How does an antibody grip a surface where acids, bases and hydrophobic side chains sit side by side? This site on a bacterial acylphosphatase has a helix bearing glutamates at one end and arginines at the other, next to strands that offer leucine and isoleucine. Covering nonpolar atoms is generally favorable, but stripping water from a charge is costly unless the binder supplies a partner.

The target sequence is: MTIIRVHLQIAGRVQGVGYRAFTHQQAQLQGLSGYVRNLADGRVEAVAEGSENAIEALIRACRRGPQLARVDQVQLRLLDATGEFSDFLIRR

The starting antibody Fv is: VH: QVQLQQSGPRLVRPSQTLSLTCAISGDSITSSGIYWSWIRQSPSRGLEWLGRTLVHSEGINKYAVSVESRITVNPDTSRNQFTLQLNSVTPEDTALYYCARIPFQGLPDGNSVYWGQGTLVTVSS VL: QSALTQPASVSGSPGQSITISCTGTSSDFGEYANVHWYQQHPDKAPKVLLYEDSKRASGVSSRFSGSKSGNTASLTISGLQAEDQADYHCQSYTSNGRMVFGGGTKLTVL

The predicted pose of the binder on its target:
């Protein structure tokens, strides 16, 4: 089974709307490891490692976001997995 | 400018293997986050996604259920191209075949989705 | 038995608005599936018209708009013009990540 890594940067009205909690819930549902955090410029950053199917499901969810979010853009970068994460965490 | 140039036979006999090649210029097959895809079109089935490869350290393939027992999509990084192989064809495989460059699922930027010119393949005796 | 259902044809006169629907089942659409729209003129490959339900591809006229409600996506073309005569395809992904197209809609400008 091939493990991939994605780096996401999400722009829009995505802070203060439950976005990190939503992302954490979706990542745990899919068995992904990594983290999600707010960036100082108002974006959200997420890094996730797991199977391609699980990563695709997370990305679809992140494009919608929770009900109060307005997601304007999701930039992504596909990377080699490092295996550094044992869980999916909300970071500050 | 990214261009996809297709090549391959236009006539294939039933039970044989259909092989098509898609050559990439203006981009690398190893570009991050790209699904190198095959899609076909016929009057009876419309547009039908066949499969794709996600080129990574060890290519990741996904195929349509309808063809997954017969299809292989292979990247060739040395030639900057990818191929379709569809085994055991029948006349129902007659279609216009496209290769396509599609950003990772859920991110089709309208300016970064590219199609080959199309190859009309007839499967007939 | 098609994954996404579109009307086979739609027609309108220049200057009118028309709407093309694309309906899937909840099992065909993943919980967060987005719908994309392609325009295809005769003898040409499809090109992306709208993505992520309502976002226009670069260079696409504001006469094209899209929306999604429940399991139905809609493409609306306002101020219909002769060059809008084409086939229109909706596209989404299944819950296991396979690409799926609607059957296509032929738009005729009268």
């Amino acid at each position: 089974m091939t493990i991939i890594r994605v780096h996401l940067q999400i722009a829009g009205r995505v802070q203060g709307v439950g976005y990190r909690a939503f992302t954490h819930q979706q990542a745990q549902l899919q068995g992904l490891s990594g983290y999600v955090r707010n960036l100082a410029d108002g974006r959200v950053e997420a890094v996730a490692e797991g199977s391609e199917n699980a990563i695709e499901a997370l990305i679809r969810a992140c494009r919608r976001g929770p009900q109060l979010a307005r997601v304007d853009q999701v930039q992504l970068r596909l990377l080699d997995a490092t295996g550094e994460f044992s869980d999916f965490l909300i970071r500050r | 400018q990214v261009q996809l140039q297709q090549s391959g036979p236009r006539l294939v006999r039933p039970s044989q293997t259909l092989s098509l090649t898609c050559a990439i210029s203006g981009d690398s097959i190893t570009s991050s986050g790209i699904y190198w895809s095959w899609i076909r079109q016929s009057p009876s089935r419309g547009l039908e996604w066949l499969g794709r490869t996600l080129v990574h350290s060890e290519g990741i393939n996904k195929y349509a259920v309808s063809v997954e027992s017969r299809i292989t999509v292979n990247p060739d990084t040395s030639r900057n191209q990818f191929t379709l192989q569809l085994n055991s064809v029948t006349p129902e495989d007659t279609a216009l075949y496209y290769c396509a460059r599609i950003p990772f699922q859920g991110l089709p930027d309208g300016n970064s989705v590219y199609w080959g010119q199309g190859t009309l393949v007839t499967v007939s005796s | 038995q098609s994954a996404l259902t579109q009307p086979a044809s739609v027609s309108g006169s220049p200057g009118q608005s028309i709407t093309i629907s694309c309906t899937g089942t909840s099992s065909d659409f993943g919980e967060y599936a987005n719908v994309h729209w392609y325009q295809q003129h005769p003898d040409k490959a499809p090109k992306v018209l709208l993505y992520e339900d309502s976002k226009r591809a670069s260079g696409v006229s504001s006469r094209f708009s899209g929306s999604k409600s429940g399991n139905t996506a809609s493409l609306t073309i306002s101020g219909l013009q002769a060059e809008d005569q084409a086939d229109y395809h909706c596209q989404s992904y299944t819950s296991n990540g396979r690409m799926v197209f609607g059957g296509g809609t032929k738009l005729t400008v009268l």

No binding has been measured here, and every structure and effect comes from a computational prediction. Binder residues are marked HC (heavy chain) or LC (light chain), and unmarked residues belong to the target. Numbering runs sequentially along each chain. Each mutant is built on, and compared with, the running best, initially the starting design.

We begin with LC Y32W in CDR-L1. The tyrosine lies against F22, R60, A61 and R64, and its backbone hydrogen-bonds to R64. The swap seems to diminish predicted affinity. The mutant has no reliable modelled pose, so we can only suspect that the larger indole fits this spot poorly.

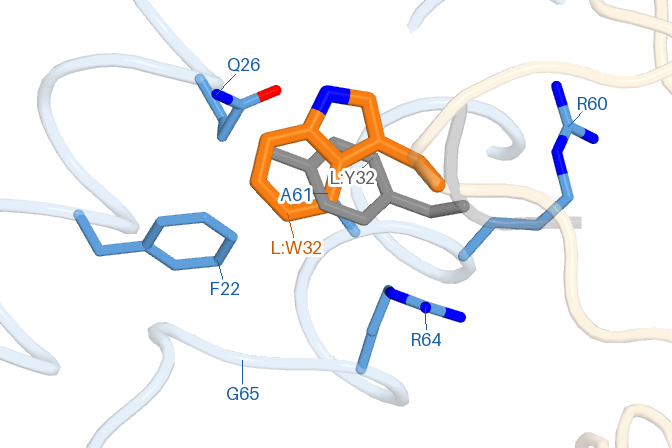
LC Y32W, with the old side chain gray, the new one orange, and target residues including F22, R60 and R64 blue. These views use one predicted model apiece and draw its polar contacts as dashes; only those that persist from model to model count as bonds in the text.

HC R52Y, in CDR-H2, replaces an arginine that forms salt bridges with E52 and E56. The predicted binding outcome, against the running best, is a large loss. No dependable pose emerges, but a neutral tyrosine cannot balance the helix's acidic end, which is the likely cost.

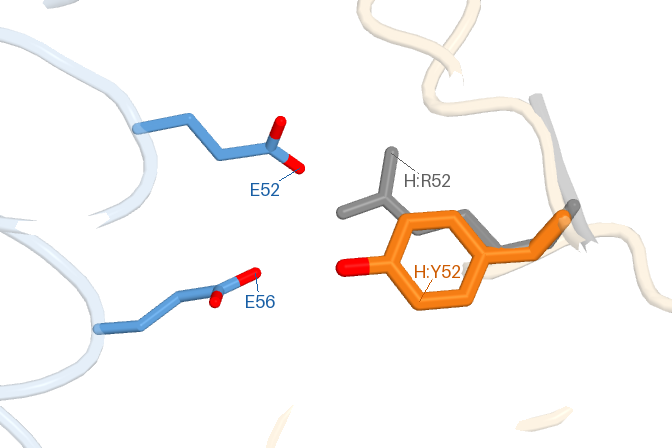
HC R52Y, overlaid on the earlier pose beside target E52 and E56.

LC A33D changes a CDR-L1 alanine whose backbone hydrogen-bonds to R64. After the swap, computed affinity is lower, and the binder's placement is uncertain. An acid near arginines sounds attractive, but this one may lose its water without reaching a useful geometry.

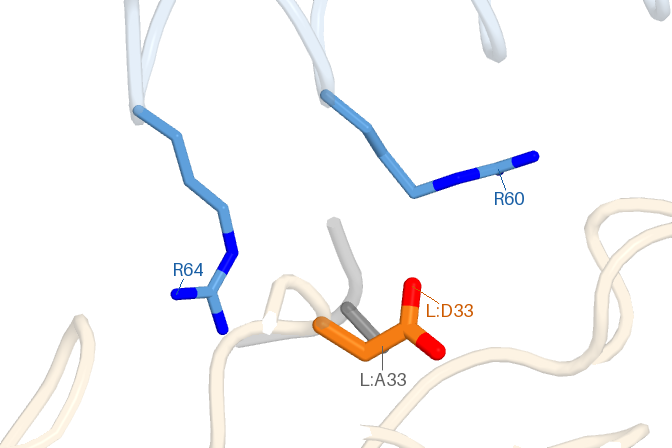
LC A33D, overlaid on the earlier pose beside target R60 and R64.

HC G106Q adds a side chain in CDR-H3 where glycine only grazes R63. For this mutant, predicted affinity falls sharply. With no trustworthy pose to inspect, we infer that the loop needs either glycine's small size or its unusual backbone freedom.

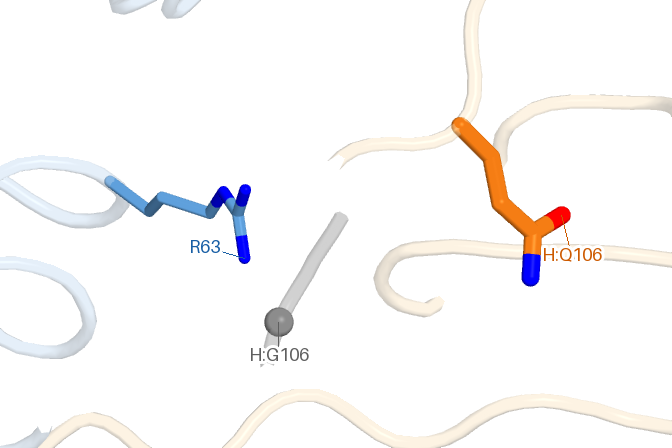
HC G106Q, overlaid on the earlier pose beside target R63.

Next door, HC Q105G replaces a glutamine that hydrogen-bonds to R63 through its backbone. The modelled interaction benefits greatly, and this mutant becomes the running best. Glycine keeps that bond, while HC R52 loses its bridge to E56 and HC L107 leaves R63. These contacts do not explain the gain; perhaps glycine lets the loop settle with less strain.

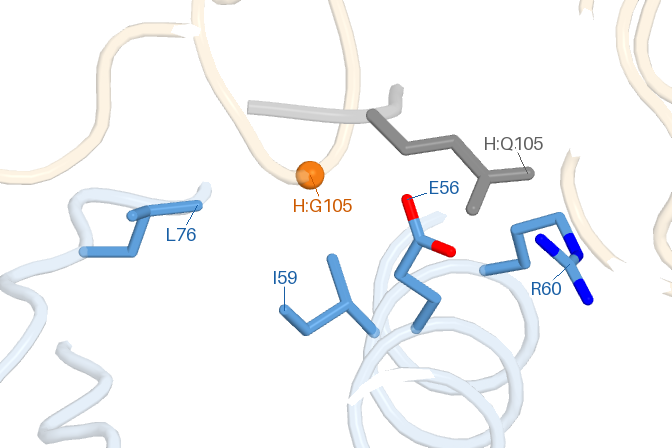
HC Q105G near target E56, I59, R60 and L76.

HC S32N, in CDR-H1, alters a serine that hydrogen-bonds to the backbone of L78. The bottom line is improved predicted binding, and the swap is carried forward. Asparagine preserves the bond and also rests against R77 and L78, while HC Y35 gains contact with E52. A slightly longer polar side chain probably covers more of the strand while still satisfying its backbone.

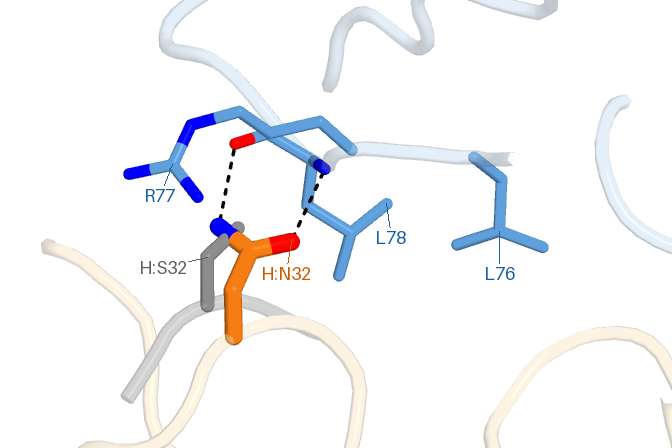
HC S32N beside target L76, R77 and L78.

LC G97W replaces a CDR-L3 glycine that scarcely reaches N53. The swap seems to enhance predicted affinity and joins the running best. Tryptophan hydrogen-bonds to the backbone of N53 and lies across N53, E56, A57 and R60. Even polar residues offer carbon surface to a flat ring. That coverage apparently outweighs losses elsewhere, including the salt bridge from LC E52 to R63.

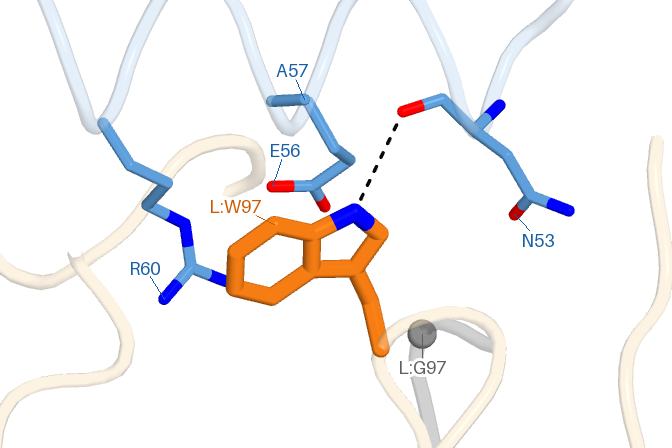
LC G97W beside target N53, E56, A57 and R60.

LC Y32I puts a branched aliphatic group in place of the ring that covers F22, R60, A61 and R64. The computed outcome is about a wash, so tyrosine stays. Isoleucine makes no lasting target contact, which suggests that the ring contributes less than its many neighbors imply.

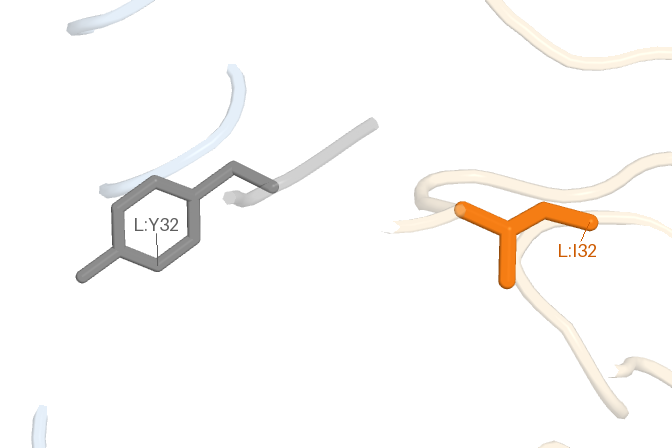
LC Y32I, with the old binder overlaid on the new pose and no target residue near enough to draw.

HC F104R changes the CDR-H3 phenylalanine nestled among E52, I55, E56, I59 and L78. After this swap, predicted affinity is far lower, and no pose is convincing. Despite the nearby glutamates, the patch between helix and strand is largely hydrophobic, and burying a charge there is probably expensive.

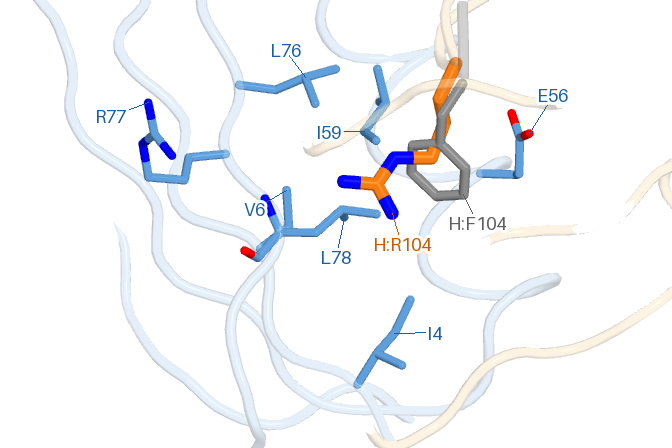
HC F104R, overlaid on the earlier pose near target I4, E56, I59, L76 and L78.

LC Y32F removes only the hydroxyl from the tyrosine facing F22, R60, A61 and R64. Expected affinity stays roughly level, and the running best stands. Phenylalanine keeps those contacts and adds Q26, so the hydroxyl appears dispensable.

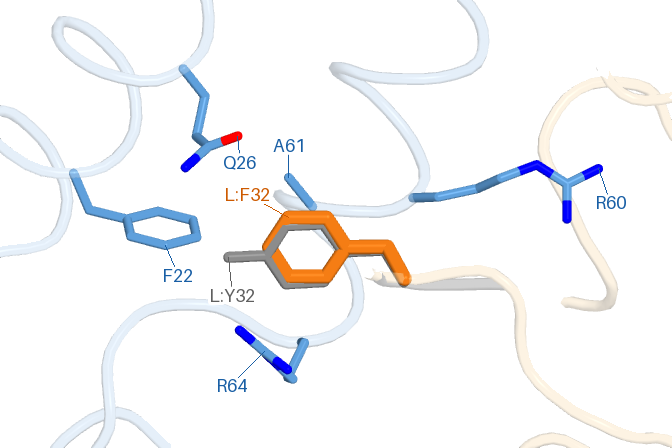
LC Y32F among target F22, Q26, R60, A61 and R64.

HC F104L substitutes a smaller hydrophobe for the ring touching E52, I55, E56, I59 and L78. The modelled interaction is essentially unaffected, and phenylalanine is retained. Leucine holds on to L78 alone, while LC N34 gains a hydrogen bond to R64. Set beside the arginine mutant, this suggests that nonpolar character matters more here than aromaticity.

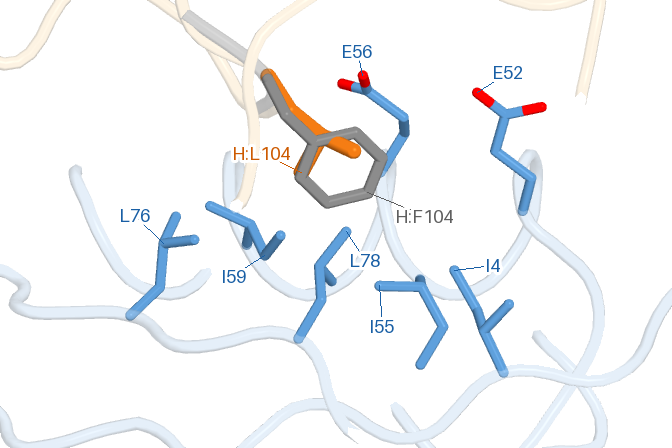
HC F104L near target E52, I55, E56, I59 and L78.

LC R98P alters a CDR-L3 arginine with no persistent target contact. The bottom line is poorer predicted binding. Proline makes no stable contact either, but neighboring LC W97 loses its hydrogen bond and packing with N53. Proline's constrained backbone may reshape the loop, and new bonds to R64 elsewhere do not appear to compensate.

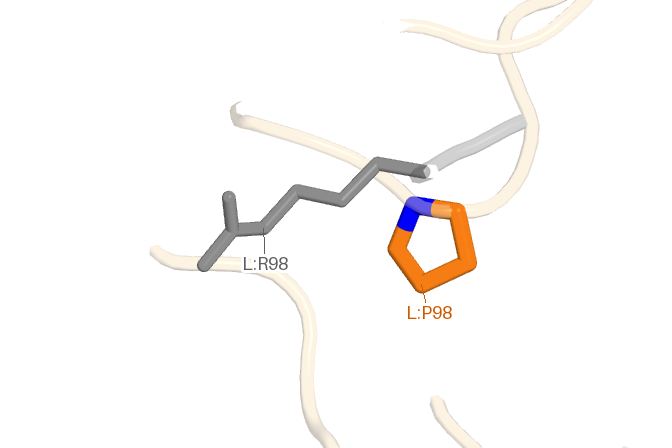
LC R98P, with no target residue close enough to show.

HC G106A adds a methyl group to the glycine that now brushes E56, R60 and R63. The swap seems to weaken computed affinity. Alanine presses against R63, but the backbone bond of HC G105 moves from R63 to R60, and HC F104 loses E56. As with glutamine, a side chain here may disturb how the loop sits.

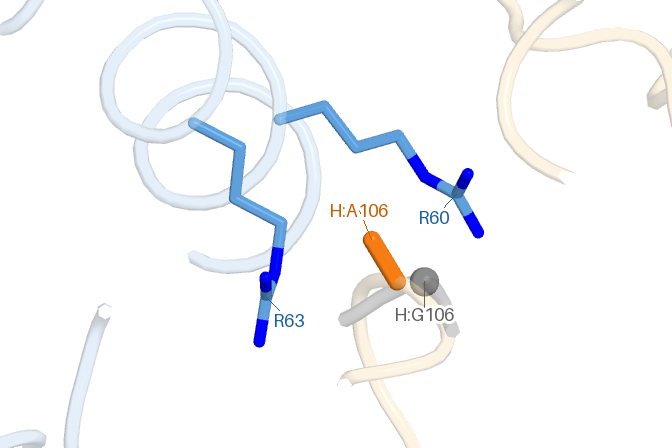
HC G106A beside target R60 and R63.

HC G105D replaces the glycine whose backbone now hydrogen-bonds to both E56 and R63. Against the running best, the predicted outcome is a heavy loss. Aspartate keeps the R63 bond and touches L76, but the E56 bond disappears and LC W97 lets go of N53. Since neutral glutamine also fares much worse than glycine, side-chain bulk or backbone strain is a likelier common cause than charge.

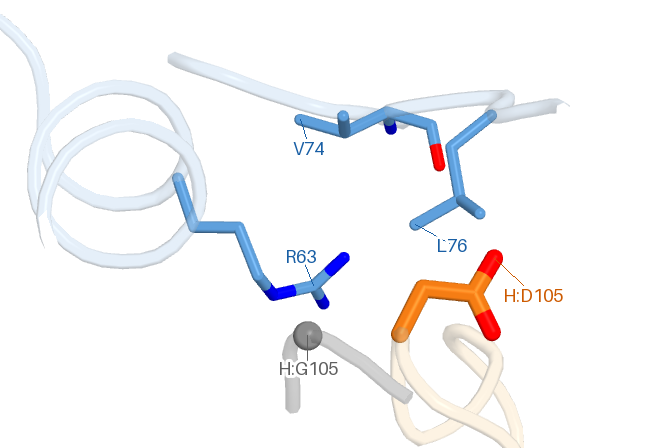
HC G105D near target R63, V74 and L76, with the old binder overlaid on the new pose.

HC H56N changes a CDR-H2 histidine that contacts I4, L78 and L79 and hydrogen-bonds to D80 and the L79 backbone. After the swap, predicted affinity is about the same, and histidine stays. Asparagine merely skims L78, so the contacts do not explain why the cost is so small.

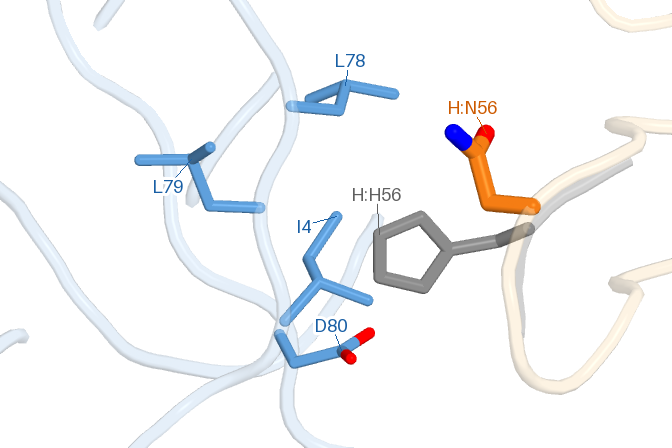
HC H56N near target I4, L78, L79 and D80.

LC E31W, in CDR-L1, replaces a glutamate at the fringe of R64. For this mutant, modelled affinity stays about level, and the swap is not kept. Tryptophan covers F22, A61 and R64 and bonds to R64 through its backbone, but LC Y32 gives up F22 and R64. One ring seems simply to take over surface from another.

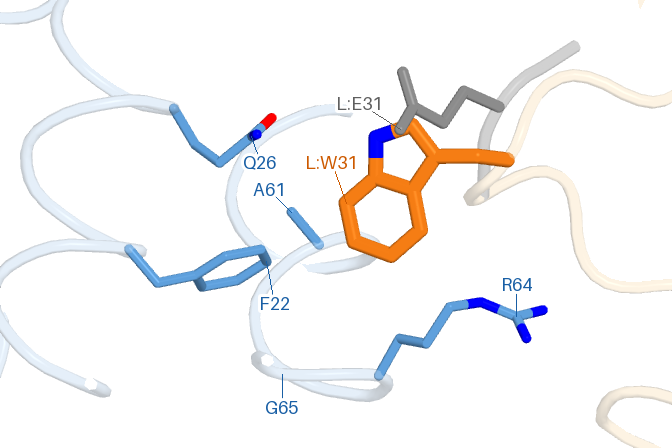
LC E31W beside target F22, Q26, A61 and R64.

HC P108L changes a CDR-H3 proline in glancing contact with R63. The predicted interaction is largely unaffected, so proline remains. Leucine finds no steady partner. HC L107 gains I59 and V74 while other contacts slip, including that of LC Y32 with F22, and these shifts may cancel.

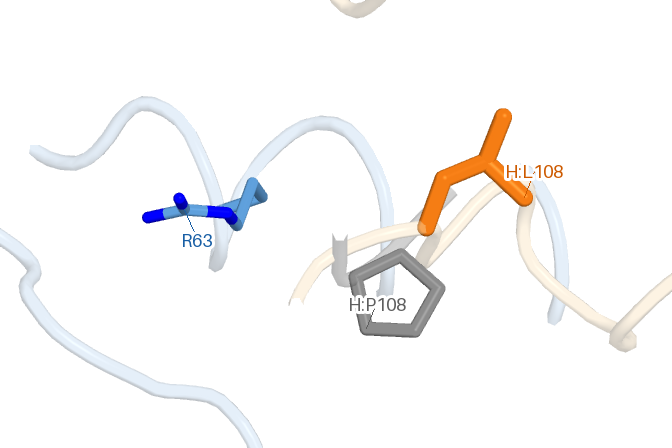
HC P108L near target R63.

The best design overall combines HC S32N/Q105G with LC G97W. It is predicted to bind far better than the start, and its interface is modelled with confidence.

Its sequence is: VH: QVQLQQSGPRLVRPSQTLSLTCAISGDSITSNGIYWSWIRQSPSRGLEWLGRTLVHSEGINKYAVSVESRITVNPDTSRNQFTLQLNSVTPEDTALYYCARIPFGGLPDGNSVYWGQGTLVTVSS VL: QSALTQPASVSGSPGQSITISCTGTSSDFGEYANVHWYQQHPDKAPKVLLYEDSKRASGVSSRFSGSKSGNTASLTISGLQAEDQADYHCQSYTSNWRMVFGGGTKLTVL

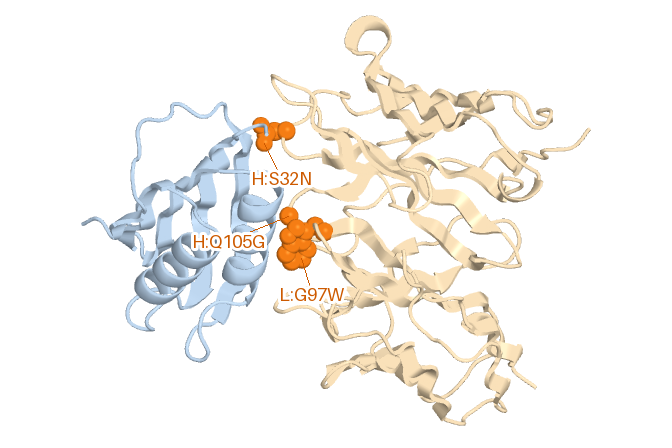
The final complex, with the target pale blue, the binder pale orange, and HC S32N/Q105G and LC G97W as orange spheres.

What, then, does this target want? Along the helix, the predictions favor a positive charge at HC 52 facing E52, a hydrophobic side chain at HC 104, glycines at HC 105 and 106, and a broad ring at LC 97. On the strand, they prefer asparagine to serine at HC 32, where it combines packing with a hydrogen bond to the backbone of L78.

The predictions are more permissive at HC 56, HC 108 and LC 31, and they accept tyrosine, phenylalanine or isoleucine at LC 32. They disfavor tyrosine at HC 52, arginine at HC 104, side chains on the CDR-H3 glycine pair, tryptophan at LC 32, aspartate at LC 33 and proline at LC 98. Added contact appears to pay only when it covers fresh surface and leaves the loops free to sit against the helix.